# Mutating an antibody Fv against a DUF2513 domain-containing protein

The target, a DUF2513 domain-containing protein from Bacillota: MKLNNDCVRDILLTLEEICTYDSSFSYDMDNDKPHLLTPYTHDEILYHVNQCRMANLIIDVHFYDGGDSFDIGDLSPSGHQYLANIRSDKIWNKTKKVASEIGVNSLSAMTQISTQIISSIIKSHFGLA

The starting Fv, with heavy (HC) and light (LC) chains each numbered sequentially: VH: QVQLQQSGPGLVKPSGTLSLTCAVSGASISDSDYWSWVRQSPGRGLEWIGGIERGGFTFYSPSLKSRVTMSVDQPKNQFSLHLTSVTAADTAVYYCAREYKREEYWGQGTLVTVSS VL: DIQLTQSPSSLSVSVGDRVTITCRASQAIKKFLAWYQQKPGKAPKLLLYAANTLQSGVPSRFSGSGSGTDFTLTISSLQPEDFATYYCQHYGEGYFFGGGTKVEIK

Modelled complex:
């Protein structure tokens, strides 16, 4: 399945909304989806959850019932950092545009691009560019 | 009735390779959500070794991951453990386990002794 | 790595007693905790998962509580078949067992 970066972002935003010191995200395909995940099919959500795990953006991931349900404990420190970079639609749209122009579509590339965009904004803000 | 039958040698020489197989009967191994190995010794208690999820994603205990591999043989309805460079500290009862729809199924255990 | 500390290491009890076993995690683990029962010569048996969810086929005299770092397994009225060793387990990025609590006949 082609990596859908919007699905990844919406998974991370969903975790930020739900996960606390004492709560985790539990998903069941037979229940109502979280509001940010309604655009995506069950197979899309499963695929991108696993991509997030392999990229170390999320922690404590367990799949049950043949993949019909899963638990996610929380964002990892790297997941929090990436989400902090891409939470703004302005930064997110620019990150996607740069990735398209370069011809890359990987989570590691998106992380690097988003970090560089923020660094450039910081430099411009302080007149260092 | 779903059963897990363990097989493999009970004696392994130091620096050798521990190899165990777990055969599933009464169900298809492809239906499982998770396959795992756990060991138990008087000095270490219960210790998770590693596991394989449906779809092939593997986890290994951080303390063992350099020496451990696991595999699933769907045609034979089996899953296997390999632990290399064994020492006396690897002497334990080894259990295989299978998760299906939040139910756990365990083998009866295999005592593996590492001795010259 | 997460360490699980069980207390007590052993109990000497009678049939009908209320049994309480504790498990403390070295860091917060939310509700990613399971309890296992093991009898001599047998594989462990899952009793509870998600701290307080009773496994199918497990008697209702078993219950669990806790979240974060402090967890409890309770047997409300001990039966003869409940003499066993009990283990807590965290299931997260790794799988870690507690040291066990042996429940013996007084």
């Amino acid at each position: 399945m082609k990596l859908n970066n919007d699905c990844v972002r919406d998974i991370l935003l969903t975790l930020e909304e739900i996960c606390t010191y004492d709560s985790s995200f539990s998903y069941d395909m037979d229940n109502d989806k979280p509001h940010l995940l309604t655009p995506y099919t069950h197979d899309e959500i499963l695929y991108h959850v696993n991509q997030c795990r392999m990229a170390n953006l999320i922690i404590d991931v367990h799949f049950y019932d043949g993949g019909d349900s899963f638990d996610i404990g929380d964002l990892s420190p790297s997941g929090h950092q990436y989400l902090a970079n891409i939470r703004s639609d302005k930064i997110w749209n620019k990150t996607k545009k740069v990735a398209s122009e370069i011809g890359v579509n990987s989570l590691s590339a998106m992380t690097q691009i988003s970090t560089q965009i923020i660094s450039s904004i910081i430099k411009s803000h302080f007149g260092l560019a | 009735q779903v059963q897990l039958q363990q097989s493999g040698p009970g004696l392994v020489k130091p620096s050798g390779t521990l190899s165990l197989t777990c055969a599933v009967s009464g169900a298809s191994i492809s239906d499982s959500d998770y396959w795992s190995w756990v060991r138990q010794s008087p000095g270490r208690g219960l210790e998770w070794i590693g596991g394989i999820e449906r779809g092939g994603f593997t986890f290994y205990s951080p303390s063992l991951k350099s020496r451990v591999t696991m595999s699933v043989d769907q045609p034979k309805n089996q899953f296997s453990l390999h632990l290399t460079s064994v020492t006396a500290a690897d002497t334990a009862v080894y259990y295989c386990a299978r998760e299906y729809k939040r139910e756990e199924y365990w083998g009866q255990g295999t005592l593996v002794t590492v001795s010259s | 790595d997460i360490q699980l500390t069980q207390s007590p290491s052993s109990l000497s009890v009678s049939v009908g007693d209320r049994v309480t076993i504790t498990c403390r995690a070295s860091q917060a683990i939310k509700k990613f905790l399971a309890w296992y029962q093991q009898k001599p010569g047998k594989a462990p048996k899952l009793l509870l998962y998600a701290a307080n969810t009773l496994q199918s086929g497990v008697p209702s005299r078993f219950s669990g509580s806790g979240s974060g770092t402090d967890f409890t397994l309770t047997i409300s009225s001990l039966q003869p078949e409940d003499f066993a060793t009990y283990y807590c387990q965290h299931y997260g990025e790794g799988y870690f067992f507690g040291g066990g609590t042996k429940v013996e006949i007084k």

All structures and effects on binding here are computational predictions, and none was measured.

## Design 1: HC R54K and HC R102D

The variant with HC R54K and HC R102D was predicted to bind far more weakly than the starting design. Originally, HC R54 in CDR-H2 rested against target G66, and HC R102 in CDR-H3 lay against target Y64. The mutant could not be placed on the target reliably, so there were no new contacts to inspect.

Lysine kept the positive charge at HC 54, whereas aspartate shortened HC 102 and reversed its charge near the acidic target D65. The latter looked more disruptive, but the pair could not separate the effects. Neither mutation was kept.

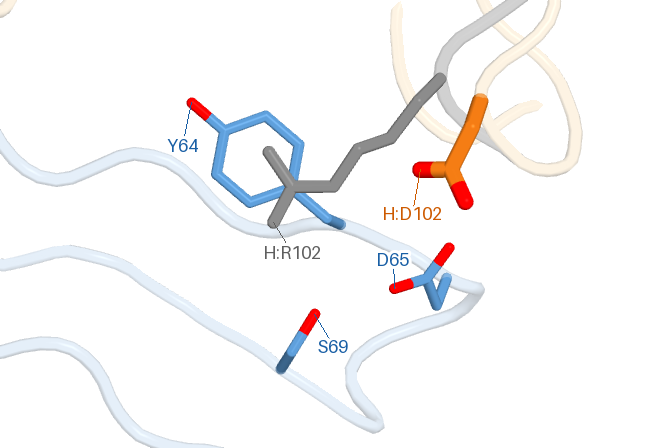
HC R102D near target Y64, D65 and S69, with the variant laid onto the earlier pose, the old side chain in gray, the new one in orange and target residues in blue. Each close-up shows one of several predicted models, with close polar atoms joined by dashes; the text goes by what most predictions agree on, which may be fewer bonds.

## Design 2: HC R102G

In the presence of HC R102G, predicted binding appeared greatly diminished relative to the starting design. Glycine removed the side chain that had lain against target Y64, and no dependable binding pose emerged. Because this mutation added no negative charge, it suggested that the arginine itself was contributing. Its long chain and flat guanidinium group are well suited to lying along an aromatic ring. The arginine stayed.

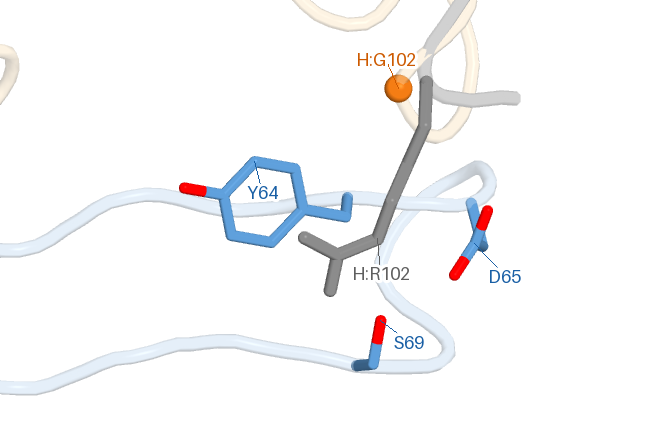
HC R102G near target Y64, D65 and S69, with the variant laid onto the earlier pose.

## Design 3: HC R102E

Put simply, HC R102E made the modelled binder stick much less tightly than the starting design, and its position on the target was again uncertain. Glutamate offered more reach toward target Y64 than glycine or aspartate, but with a negative tip near target D65. Partial length was apparently no substitute for arginine's shape and charge, and the starting design remained the best so far.

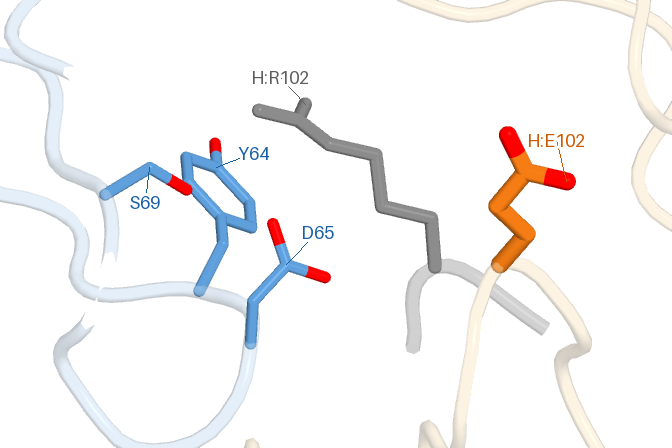
HC R102E beside target Y64, D65 and S69, with the variant laid onto the earlier pose.

## Design 4: LC G92L and LC Y95F

Predicted affinity after LC G92L and LC Y95F was sharply reduced from that of the starting design. In CDR-L3, LC G92 had only grazed target D60 and H62, while LC Y95 had leaned on target H62 and hydrogen-bonded to it. The mutant gave no trustworthy pose.

Leucine may have crowded the loop or restricted a backbone that needed glycine, and phenylalanine lacked tyrosine's hydrogen-bonding hydroxyl. Either could have mattered, and both were dropped.

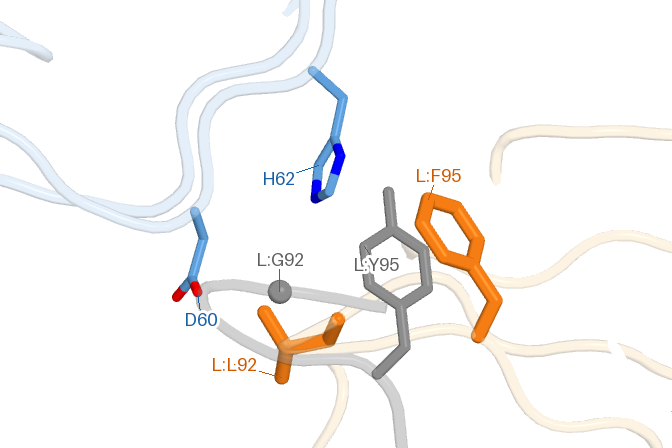
LC G92L and LC Y95F with target D60 and H62.

## Design 5: LC E93D

With LC E93D, the binder was predicted to hold the target more firmly than the starting design did. Both versions of this CDR-L3 residue touched target I59 and hydrogen-bonded with target D60 through contacts involving the backbone of each partner. Both also left a negative charge near that aspartate.

The unchanged contacts did not explain the gain, although a shorter, less flexible side chain might have been easier to hold in place. This became the best design so far.

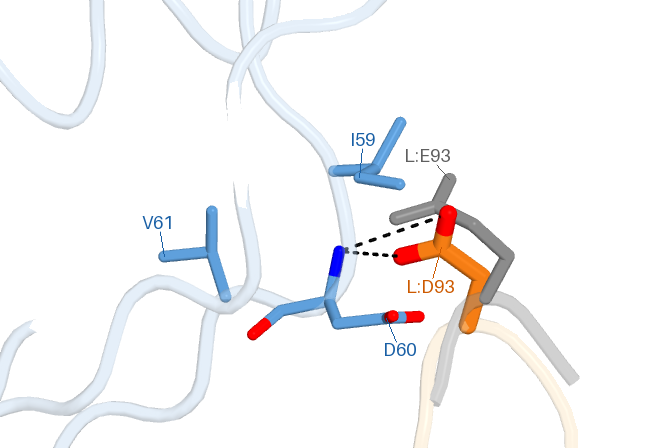
LC E93D with target I59, D60 and V61.

## Design 6: HC R54H and HC F57D

The HC R54H and HC F57D variant fell far short of the best design so far in predicted binding. Histidine at HC 54 still rested against target G66. Further along CDR-H2, HC F57 had packed against target R53, but the aspartate hardly reached it.

An aromatic face can support an arginine over a broad area, so losing that support was a plausible cause, though the histidine could also have contributed. Neither mutation was carried forward.

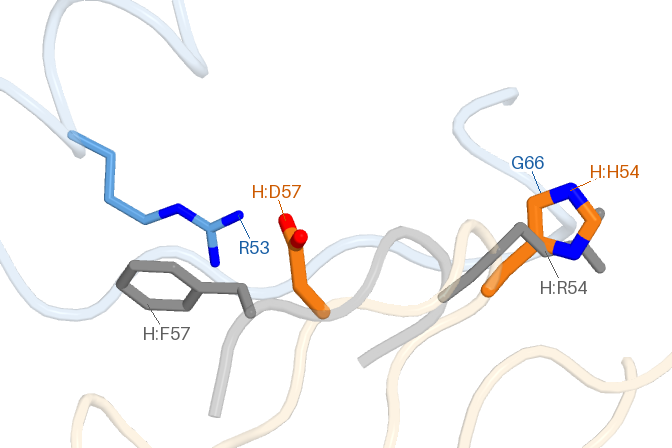
HC F57D and HC R54H with target R53 and G66.

## Design 7: HC G55S and LC G94I

With HC G55S and LC G94I present, modelled binding appeared enhanced over the best design so far. Neither glycine had made consistent contact with the target. The new serine in CDR-H2 brushed target R53, while the isoleucine in CDR-L3 still made no lasting contact. Next to it, LC Y95 regained its packing against target H62.

Replacing glycines can stiffen loops, which may have helped here, but neither mutation could be credited alone. Both joined LC D93 in the new best design.

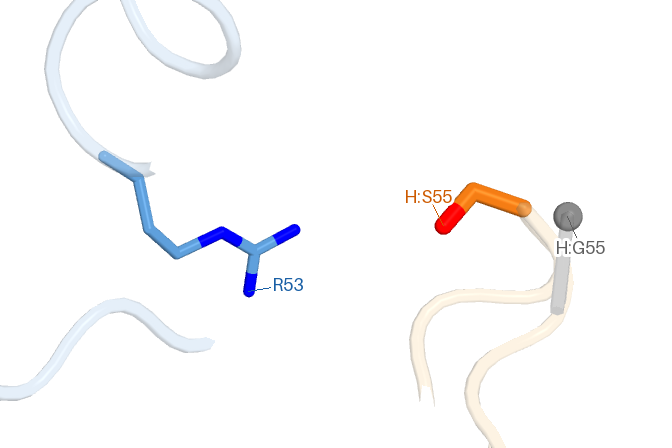
HC G55S with target R53.

## Design 8: HC E53D and HC F59V

In short, HC E53D and HC F59V were predicted to make the binder stick more tightly than the best design so far. Both sat in CDR-H2. Aspartate at HC 53 preserved the salt bridge to target R53, while valine at HC 59 gave up the phenylalanine's marginal contact with that arginine.

The new interactions appeared elsewhere. HC S55 hydrogen-bonded to target R53, and HC R102 gained a salt bridge to target D65 and a hydrogen bond to target S69. The two smaller side chains may have let the heavy chain settle more favorably, though their separate roles were unresolved. Both were kept, making this the best design so far.

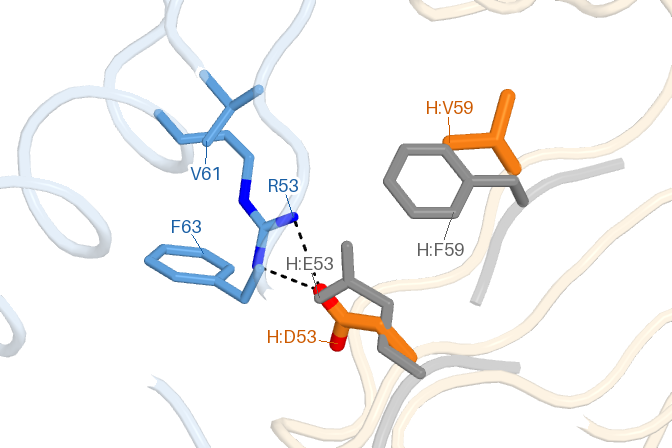
HC E53D and HC F59V with target R53, V61 and F63.

## Design 9: HC E103Y

Computed affinity after HC E103Y was greatly reduced compared with the best design so far. Neither residue at this CDR-H3 position engaged the target consistently, yet the surrounding contacts shifted. HC S32 gained a hydrogen bond to the backbone of target G66, and HC Y100 met target D65 through packing and a backbone hydrogen bond.

Meanwhile, HC D33 in CDR-H1 lost its contact with target Y64 and its hydrogen bond to the target D65 backbone, and HC R54 left target G66. The bulky tyrosine may have rearranged the loops into a poorer fit. The glutamate was retained.

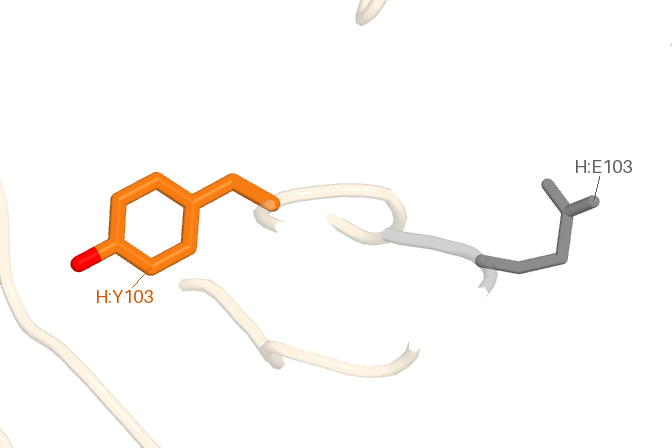
HC E103Y, with the old binder laid onto the new pose and no target residue close enough to be drawn.

## Design 10: HC D33N and LC D93E

With HC D33N and LC D93E, the binder was expected to hold the target much less firmly than the best design so far. HC D33 had lain against target Y64 and hydrogen-bonded to the backbone of target D65 and G66. LC D93 had nestled against target I59 and D60, hydrogen-bonding with the latter. No reliable pose was found for the mutant.

Asparagine removed a like charge near target D65, but it may have been a poorer acceptor for backbone NH groups. The other mutation undid the earlier favorable LC E93D, so the loss could not be assigned to asparagine alone. Both aspartates stayed.

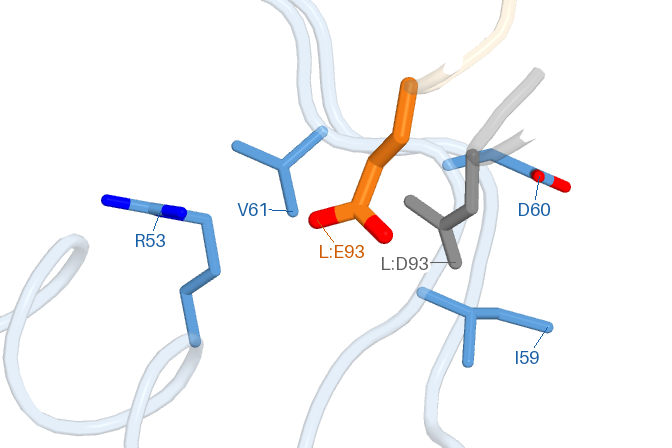
LC D93E with target R53, I59, D60 and V61.

## Design 11: HC S55G and LC D93E

The variant combining HC S55G and LC D93E was predicted to bind far less well than the best design so far. Both mutations restored starting residues. Glycine lost the serine's hydrogen bond to target R53. Glutamate kept its backbone hydrogen bond to target D60, but lost the bond to that residue's backbone and the packing against target I59 and D60.

Glutamate had made most of those contacts in the starting design, so its fit probably depended on its surroundings. Either reversion could have contributed, and neither was kept.

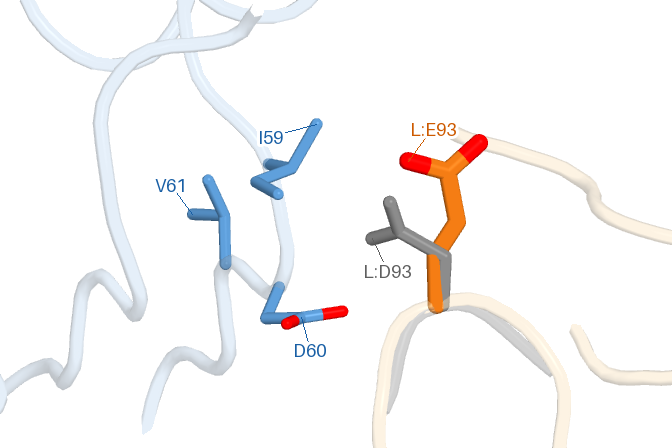
LC D93E beside target I59, D60 and V61.

## Design 12: HC F57D and LC A28M

In the presence of HC F57D and LC A28M, computed binding appeared much weaker than for the best design so far. This time, aspartate at HC 57 stayed against target R53 and added a salt bridge. In CDR-L1, methionine extended the alanine's contact with target Y21 to target D22. HC E99 also came against target Y64, while LC K30 lost touch with target S24.

These contacts did not readily explain so large a drop. An exposed salt bridge may not have made up for the aromatic ring, consistent with design 6, but HC F57D was never tested alone. Both mutations were discarded.

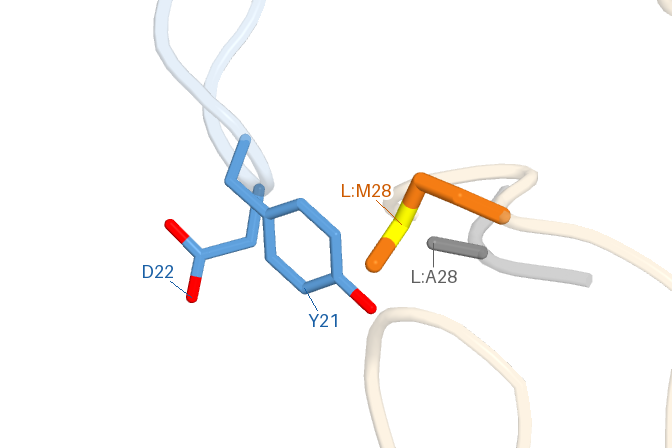
LC A28M with target Y21 and D22.

## Design 13: HC D33N and HC F57K

Put plainly, HC D33N and HC F57K made the binder stick far less tightly in the prediction than the best design so far, and left its pose unresolved. Asparagine again replaced the carboxylate that had bonded to the backbone of target D65 and G66. Lysine replaced the ring against target R53 with a positive charge that might have repelled it. The two effects could not be separated, and neither mutation was kept.

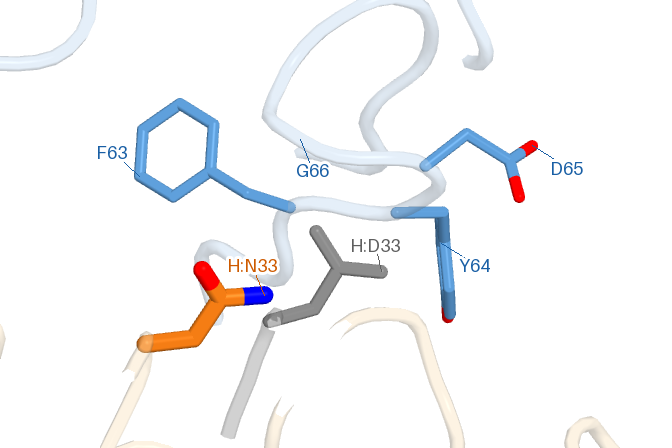
HC D33N with target F63, Y64, D65 and G66.

## Design 14: HC R102E

Predicted affinity after HC R102E, now made in the best design so far, was again greatly reduced. Unlike design 3, this variant had a pose to inspect. Arginine had packed against target Y64, formed a salt bridge with target D65 and hydrogen-bonded to target S69, whereas glutamate only skimmed these residues.

Further away, HC F57 picked up target M54, but LC K30 lost its packing against target S24, as did LC D93 against target D60. Together with the glycine result, this suggested that the pocket favored arginine's reach and positive charge. HC R102 stayed.

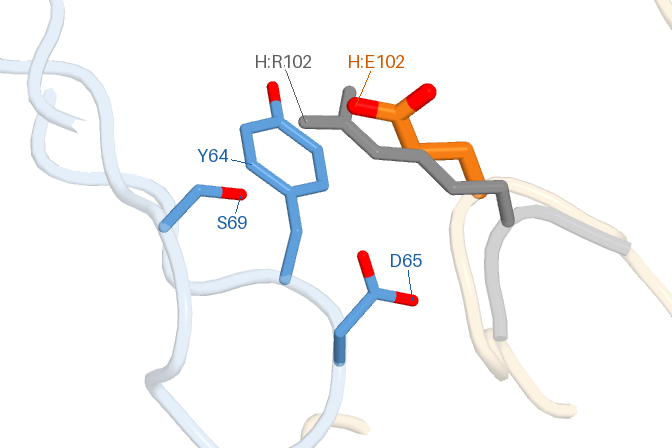
HC R102E with target Y64, D65 and S69.

## Design 15: LC F32P

With LC F32P, the modelled binder held the target less firmly than the best design so far. The CDR-L1 phenylalanine had spread across target S24, D60, H62, D71 and G73, and proline kept none of these as a stable contact. Its small ring probably could not cover the patch, and its constrained backbone may also have altered the loop. The phenylalanine was retained.

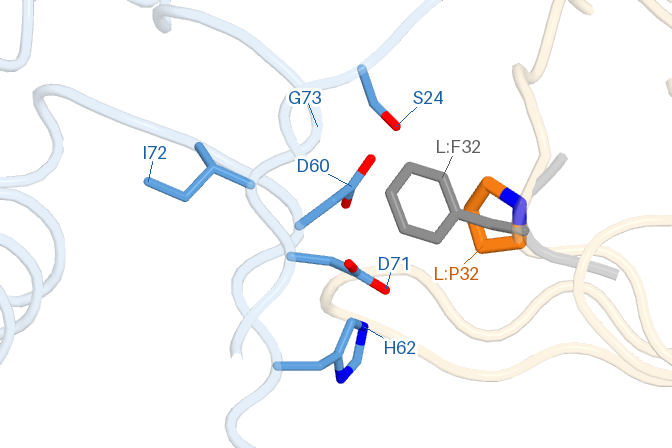
LC F32P with target S24, D60, H62, D71, I72 and G73.

## Design 16: LC D93R

The LC D93R variant trailed the best design so far by a wide margin in predicted binding, with no convincing pose. An opposite charge next to target D60 might have looked attractive. However, the aspartate had fitted against target I59 and D60 and accepted a hydrogen bond from the latter's backbone, which an arginine side chain cannot do. Size and hydrogen-bond geometry probably mattered more than charge pairing, in keeping with aspartate also outdoing glutamate. The mutation was dropped.

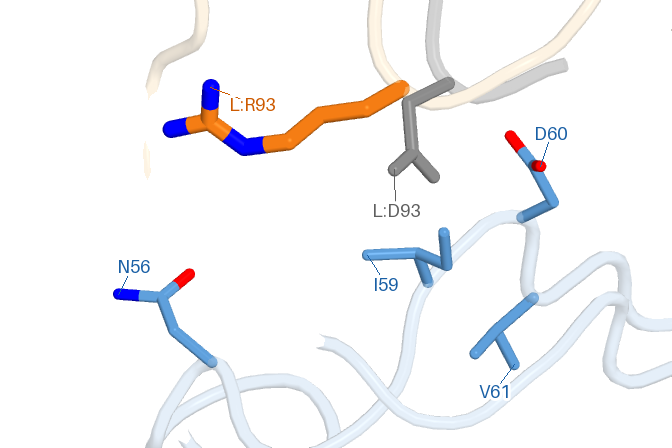
LC D93R with target N56, I59, D60 and V61.

## The resulting Fv

Design 8 was the best overall, carrying HC E53D, HC G55S, HC F59V, LC E93D and LC G94I. It had a confidently modelled interface and was predicted to bind far better than the starting design.

Its sequence: VH: QVQLQQSGPGLVKPSGTLSLTCAVSGASISDSDYWSWVRQSPGRGLEWIGGIDRSGFTVYSPSLKSRVTMSVDQPKNQFSLHLTSVTAADTAVYYCAREYKREEYWGQGTLVTVSS VL: DIQLTQSPSSLSVSVGDRVTITCRASQAIKKFLAWYQQKPGKAPKLLLYAANTLQSGVPSRFSGSGSGTDFTLTISSLQPEDFATYYCQHYGDIYFFGGGTKVEIK

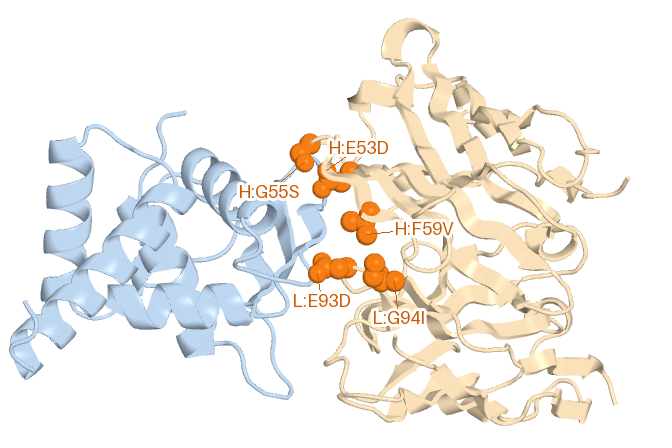
The whole final complex, with the target in pale blue, the binder in pale orange and side chains that differ from the start as orange spheres.

## What this target wants from a binder

On the heavy chain, the predictions favored arginine at HC 102 to engage target Y64, D65 and S69. Around target R53, they favored a short acid at HC 53, a small hydroxyl at HC 55 and an aromatic ring at HC 57. They also favored keeping HC D33 against the backbone of target D65 and G66. Apart from HC 102, these preferences came from paired mutations and were less certain.

On the light chain, the predictions favored a broad ring at LC 32 and a short aspartate at LC 93, even beside the acidic target D60. LC Y91, G92 and Y95 gathered around target H62. LC K30, never mutated, bonded to the backbone of target T20, S23 and G73 and formed a salt bridge with target D74.

The predictions argued against glycine or an acid at HC 102, proline at LC 32, longer charged residues at LC 93, and tyrosine at HC 103, even though that position lay off the interface. Overall, they favored small adjustments that preserved the existing contacts over swaps that merely paired opposite charges.